User: What chemical problem does this site on a glutaredoxin family protein from Aquirhabdus pose for a nanobody?

Reply: It mixes acidic, polar and aromatic groups across strands, helices and loops, so a binder must cover nonpolar surface while satisfying the polar groups it buries. All structures and outcomes here are computed, not measured.

User: These are the sequences, numbered sequentially rather than by an antibody scheme.

Target: MTWILYATQGCHLCENATLLLQQLAMARFVDWYHQDIIDLAQEETERLGLFIPVLKIKHEEHHWPFSLVELIQWHQEQHQTAVQIPSEILKSTD

Starting nanobody: QVQLVESGGGLVQAGDSLRLACAASGIKYDIQSMGWFRQAPGKEREYIARIYLSGGKTYYADSVKGRYTISRDNAKNTAYLQMNSLKPEDTANYYCAAGRSFFFLEKEEFYQYWGQGTQVTVSS

The predicted pose of the binder on its target:
């Protein structure tokens, strides 16, 4: 699962978010890339521009600030959700 | 996956120009930038230039500013480095790189993909 950091040039808070994500990427915990909000449709640029940096994980958006601890927790929740199937459902389907 | 292949290196005389090319294959939507680095014998690898793929904005290290121009051809997925007024101190192995970030791109750790390098030798 590749994470997306919505950002734009000249955004100092986006630089801080970039440094945090790079730490996790160097440890091979997450895979991520930048999306420049000026390349989006005007509606999305205006919506996201009030909150950048914004981290998109699957269908969820997380606004700055966020910490290294929160990033690690979101990574774990992403994997936990992928493997947690309630035993009653698993038993009935398989 | 993403593969980068440099070409255009060679032996030239001081004052000459040379154009390097970096052919990219497997480029995906997540590649945001391309850059050039160089490494002279016995020295650390040095940032030279970068181009942001969105909008084509370019940046240069002070050591080459005004002499080098980075560009790209979107149709061919190729980045170029035009090197003018070459000096013997420009002699190095030149590396192309591609990254998923558009911050801190003078630092090589922000580039995920690297070419094999192409040698440029400038004789006096």
């Amino acid at each position: 699962m590749t994470w997306i950091l919505y950002a734009t040039q000249g955004c100092h808070l986006c630089e801080n978010a970039t440094l945090l994500l790079q730490q996790l990427a160097m440890a091979r915990f997450v895979d991520w890339y930048h999306q420049d909000i000026i390349d989006l449709a005007q509606e999305e640029t205006e919506r996201l521009g009030l909150f950048i940096p914004v981290l998109k994980i699957k269908h969820e958006e997380h606004h700055w600030p966020f910490s290294l601890v929160e990033l690690i927790q979101w990574h774990q929740e992403q994997h936990q959700t992928a493997v947690q199937i309630p035993s009653e459902i698993l038993k009935s389907t398989d | 996956q993403v593969q980068l292949v440099e070409s255009g290196g060679g032996l030239v005389q001081a004052g000459d120009s040379l154009r390097l090319a970096c052919a990219a294959s497997g480029i995906k939507y997540d590649i945001q930038s391309m850059g050039w680095f160089r490494q002279a014998p016995g020295k650390e690898r040095e940032y030279i230039a970068r181009i942001y793929l969105s909008g084509g904005k370019t940046y240069y290290a002070d050591s080459v500013k005004g002499r080098y121009t980075i560009s790209r051809d979107n149709a061919k997925n190729t980045a170029y480095l035009q090197m003018n007024s070459l000096k013997p101190e420009d002699t190095a192995n030149y590396y192309c790189a591609a990254g998923r970030s558009f911050f801190f791109l003078e630092k090589e750790e922000f580039y995920q993909y690297w070419g094999q390098g192409t040698q440029v030798t400038v004789s006096s």

Call the best design so far the template. If we swap in S101T, in CDR3, does the nanobody hold on any differently?

Reply: Yes, it is predicted to hold on better. Serine hydrogen-bonds to the target's H34, whereas threonine packs against H34 and W32, suggesting that its extra methyl suits these rings. This variant becomes the template.

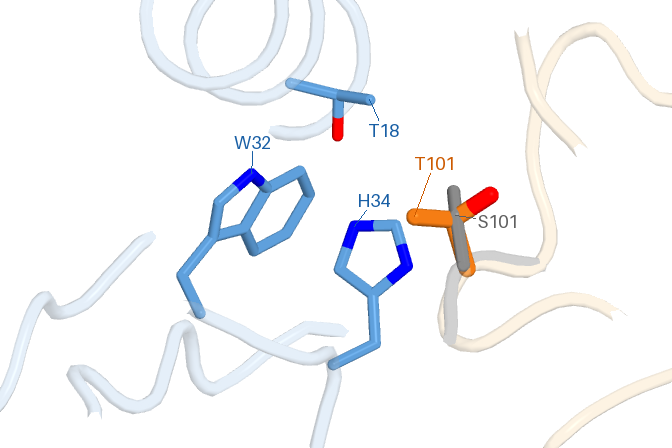
S101T near target T18, W32 and H34, with the old side chain gray, the new one orange and target residues blue. Here and below, any dashes link polar atoms that lie close in one sampled model; a bond that most other predictions lack is treated as absent in the text.

User: Predict the consequence of neighboring F102M for target engagement.

Reply: Probably much weaker engagement. Phenylalanine lies against the target's A7, T8, Q9, H34 and D36. With flexible methionine there, no reliable binding arrangement emerges, so the template keeps F102.

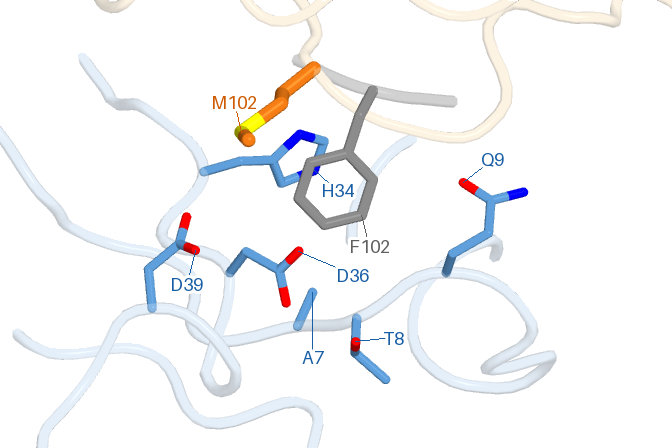
F102M beside target A7, T8, Q9, H34, D36 and D39.

User: Is the R100L variant, also in CDR3, a poorer binder than the template?

Reply: Yes, far poorer by prediction, and its placement is uncertain. Arginine forms a salt bridge with the target's D31, packs against Y33 and pairs backbones with H34. Leucine cannot supply the charge, a likely cause. R100 stays.

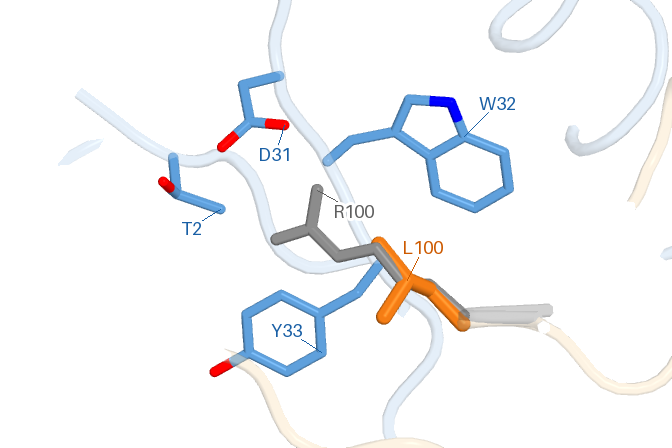
R100L laid onto the earlier pose, near target T2, D31, W32 and Y33.

User: Does K57S/T101Y/F102M change the hold?

Reply: Yes, the predicted hold improves, making this the template. Y101 extends threonine's packing to the target's Q22 and Y33, and hydrogen-bonds to Q22 and W32. M102 covers the same residues as phenylalanine, while CDR2 position 57 has no steady contact before or after. Since F102M alone fares badly, tyrosine may steady the loop enough to accommodate methionine, but the credit cannot be divided among these mutations.

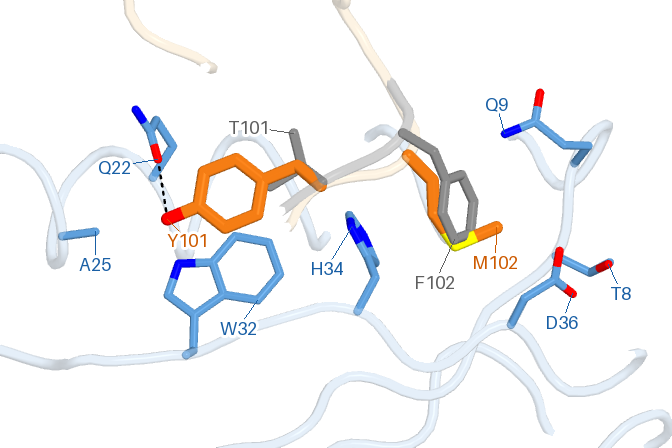
T101Y and F102M among target T8, Q9, Q22, A25, W32, H34 and D36.

User: What should R100E do to engagement?

Reply: Probably weaken it greatly, with no dependable pose. Glutamate would put a negative charge where arginine pairs with the target's acidic D31, plausibly turning attraction into repulsion. The template stands.

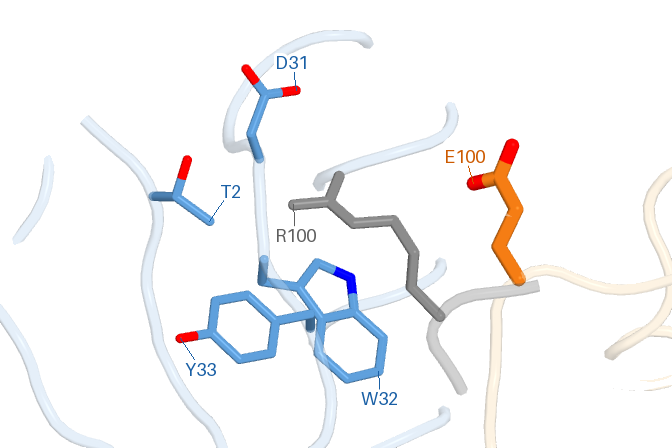
R100E near target T2, D31, W32 and Y33.

User: Is Y101D a poorer binder?

Reply: Yes, a far poorer one is predicted, so Y101 stays. Of tyrosine's target partners, aspartate keeps only H34, and the binder's R100 loses its backbone bond to that histidine. A short, charged group seems ill suited to covering this aromatic patch.

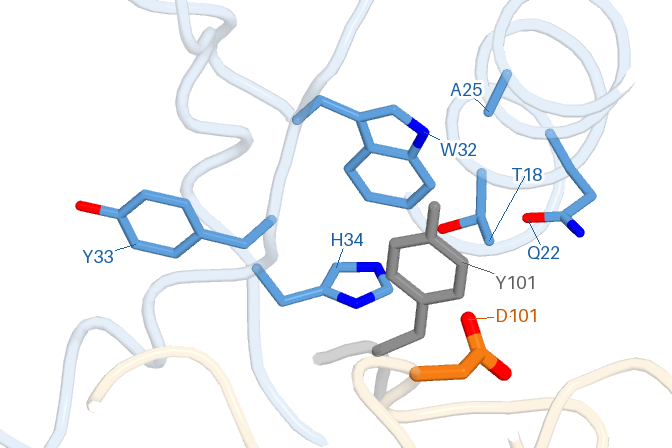
Y101D beside target T18, Q22, A25, W32, Y33 and H34.

User: With M102W, does the nanobody hold on differently?

Reply: Yes, it is expected to lose much of its hold, and finds no convincing placement. Methionine fits between the target's A7, T8, Q9, H34 and D36, where tryptophan's double ring may be too bulky. M102 remains.

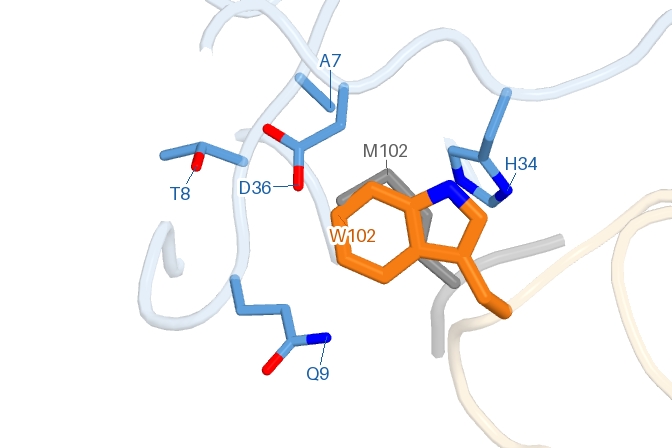
M102W against target A7, T8, Q9, H34 and D36.

User: Predict the consequence of D30W/M102Y/F110S.

Reply: Probably much weaker engagement, so none is kept. In CDR1, W30 rests on the target's Y33 as aspartate does. Y102 gains a hydrogen bond to the target's D36 but gives up A7, T8 and Q9. In CDR3, S110 only grazes the target's Q22, which phenylalanine packs against. Lost packing may outweigh the new bond, though no single mutation can be blamed.

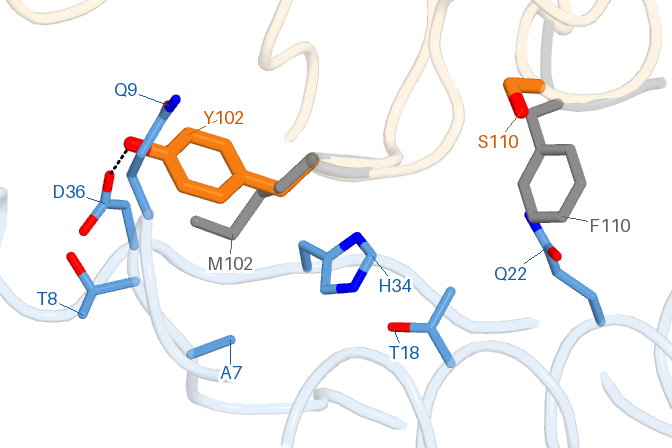
M102Y and F110S with target A7, T8, Q9, T18, Q22, H34 and D36.

User: Does Q112N, near the end of CDR3, make a poorer binder?

Reply: No, a better one is predicted, and it becomes the template. Neither amide touches the target steadily. Elsewhere, the binder's F110 gains packing against target T18, while its Y101 loses the hydrogen bonds to Q22 and W32, and its Q32 stops packing against H34. These contacts do not explain the gain.

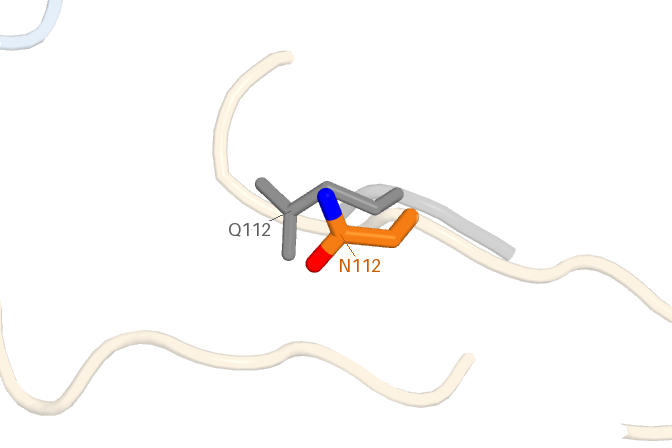
Q112N, with no target residue close enough to draw.

User: If we swap in D30S, is the hold any different?

Reply: Not really; it is modelled as about the same. Serine gives up aspartate's contact with the target's Y33, while the binder's R100 gains a hydrogen bond to the W32 backbone. The contact at position 30 appears dispensable, but the template keeps aspartate.

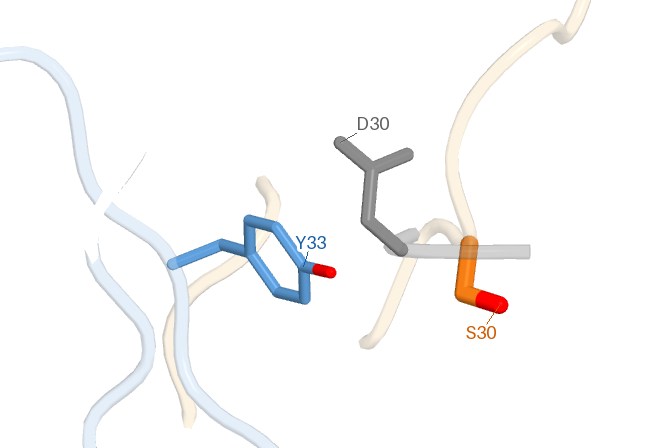
D30S next to target Y33.

User: What is expected of R100S?

Reply: Probably much weaker engagement, so arginine stays. Serine preserves the packing against the target's Y33 and the backbone pairing with H34, but loses the salt bridge to D31. Together with leucine and glutamate, this points to the charge pair as what matters.

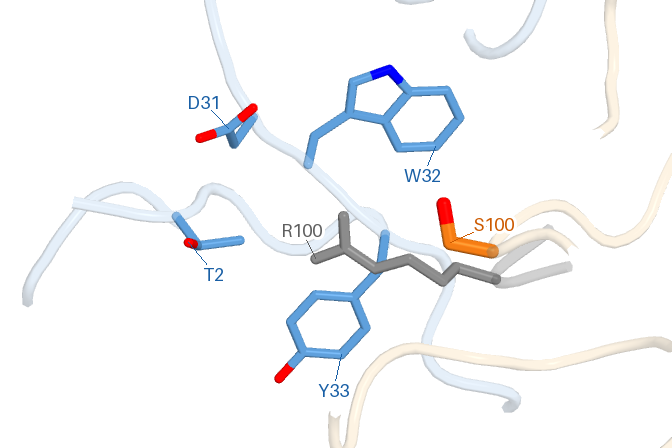
R100S near target T2, D31, W32 and Y33.

User: Is M102L/F103Y/F110L a poorer binder than the template?

Reply: Yes, far poorer in the prediction, with no trustworthy pose, and it is dropped. In the template, F103 lies against the target's C14, E15, T18 and H34, and F110 against T18 and Q22. Branching at 102, an added hydroxyl at 103 or a lost ring at 110 could each spoil the fit; their effects are not separated.

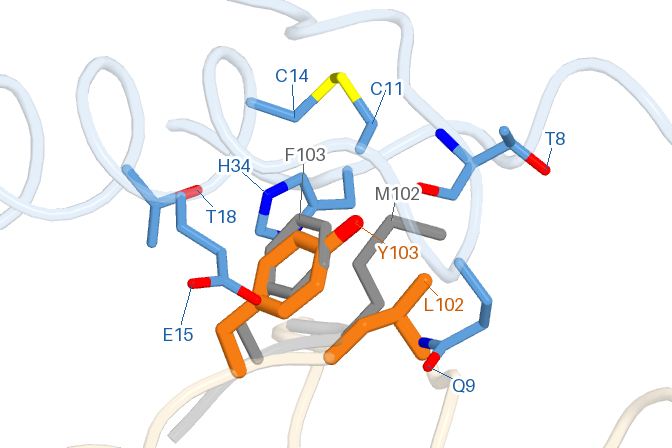
M102L and F103Y laid onto the earlier pose, near target T8, Q9, C11, C14, E15, T18 and H34.

User: Does Y52R/R100N/Y101G alter the hold?

Reply: Yes, the computed hold is much weaker, and the pose shifts. In CDR2, R52 loses tyrosine's packing against target Q9 and hydrogen bond to D36. N100 trades the salt bridge for contact with target W32, and G101 scarcely reaches W32 or H34. The binder's D30 also ends up near the target's like-charged D31. Several anchors seem to go at once, and the template is unchanged.

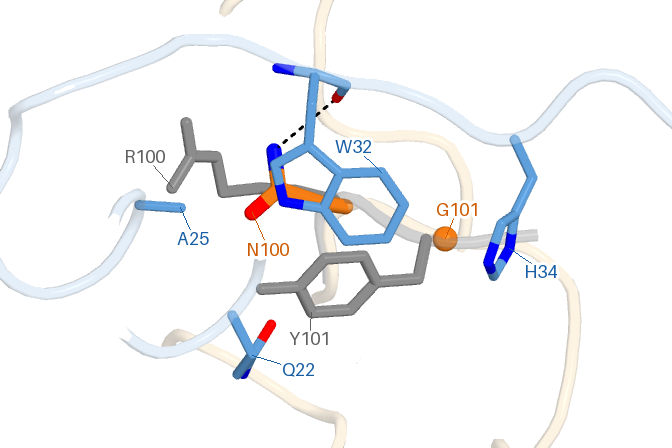
R100N and Y101G, with the old binder laid onto the new pose, near target Q22, A25, W32 and H34.

User: Predict the effect of Y101A on engagement.

Reply: Probably a large weakening. Alanine only brushes the target's H34, whereas tyrosine spans Q22, W32, Y33 and H34. Since alanine is uncharged, lost coverage appears costly in itself. Tyrosine stays.

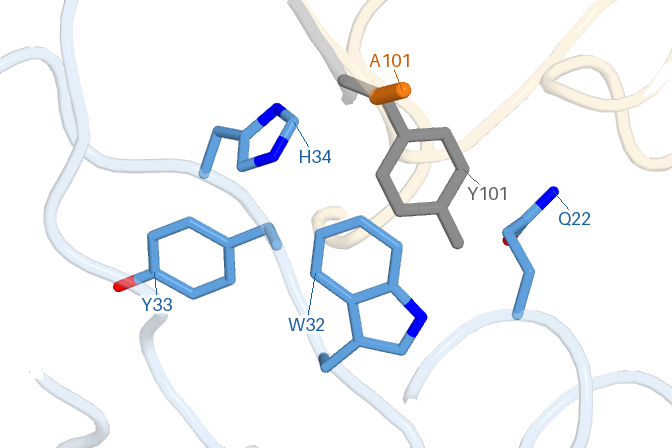
Y101A beside target Q22, W32, Y33 and H34.

User: Is E109D, in CDR3, a poorer binder?

Reply: No, a roughly equivalent one is predicted. Both residues hydrogen-bond to the target's Q22 through their backbone, which may be why shortening the side chain matters little. Aspartate adds packing against target M26 without clear benefit, so E109 stays.

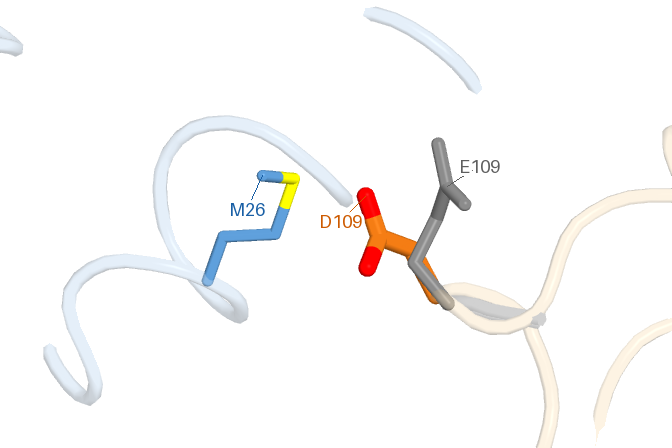
E109D next to target M26.

User: And does F104I, in the same loop, change the hold?

Reply: Yes, a large loss is predicted, and the pose becomes uncertain. Phenylalanine lies across E15, T18 and L19 on a target helix. Isoleucine is also hydrophobic, but its shorter, branched shape probably cannot replace the flat ring. F104 stays.

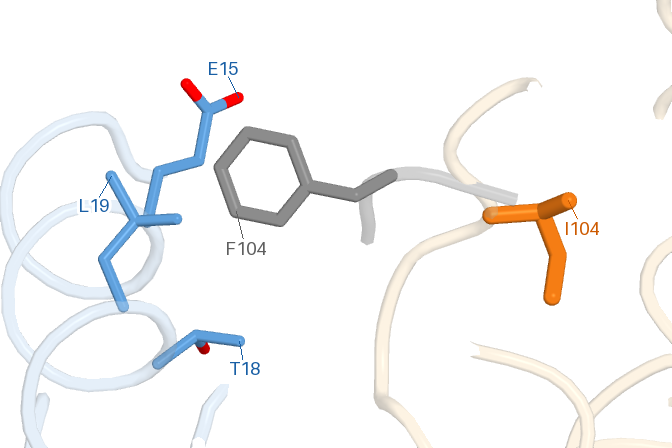
F104I laid onto the earlier pose, near target E15, T18 and L19.

User: Which design is best overall?

Reply: The one carrying K57S/S101Y/F102M/Q112N, predicted to bind far better than the start, with a confidently modelled interface.

Its sequence: QVQLVESGGGLVQAGDSLRLACAASGIKYDIQSMGWFRQAPGKEREYIARIYLSGGSTYYADSVKGRYTISRDNAKNTAYLQMNSLKPEDTANYYCAAGRYMFFLEKEEFYNYWGQGTQVTVSS

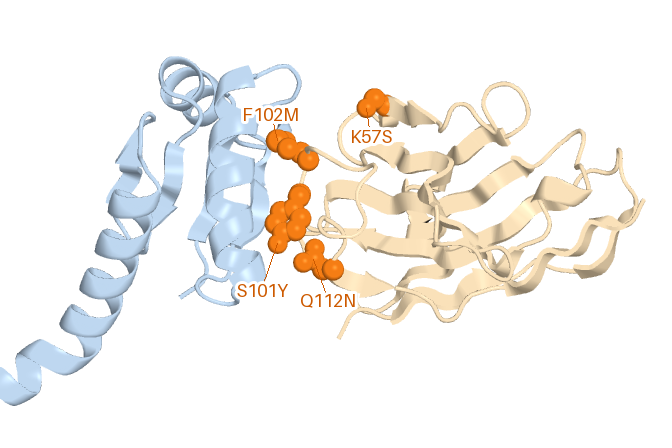
The final complex, with the target pale blue, the binder pale orange and side chains that differ from the start as orange spheres.

User: So what does this target want from a binder?

Reply: The predictions favor an interface carried by CDR3 positions 100 to 104. They favor arginine at 100, pairing with the target's D31, and tyrosine at 101, covering Q22, W32, Y33 and H34. At 102, methionine suits the surface around the target's A7 and H34, but only in the variants that also carry Y101 and S57. Phenylalanine at 104 suits the target helix. F103, F110 and Y52 add packing, though they are only ever changed alongside other residues.

Binder positions 30 and 109 tolerate the swaps tried, and asparagine is favored at 112 for unclear reasons. The predictions argue against losing the positive charge at 100, placing alanine or aspartate at 101, putting tryptophan at 102, or trading the ring at 104 for isoleucine.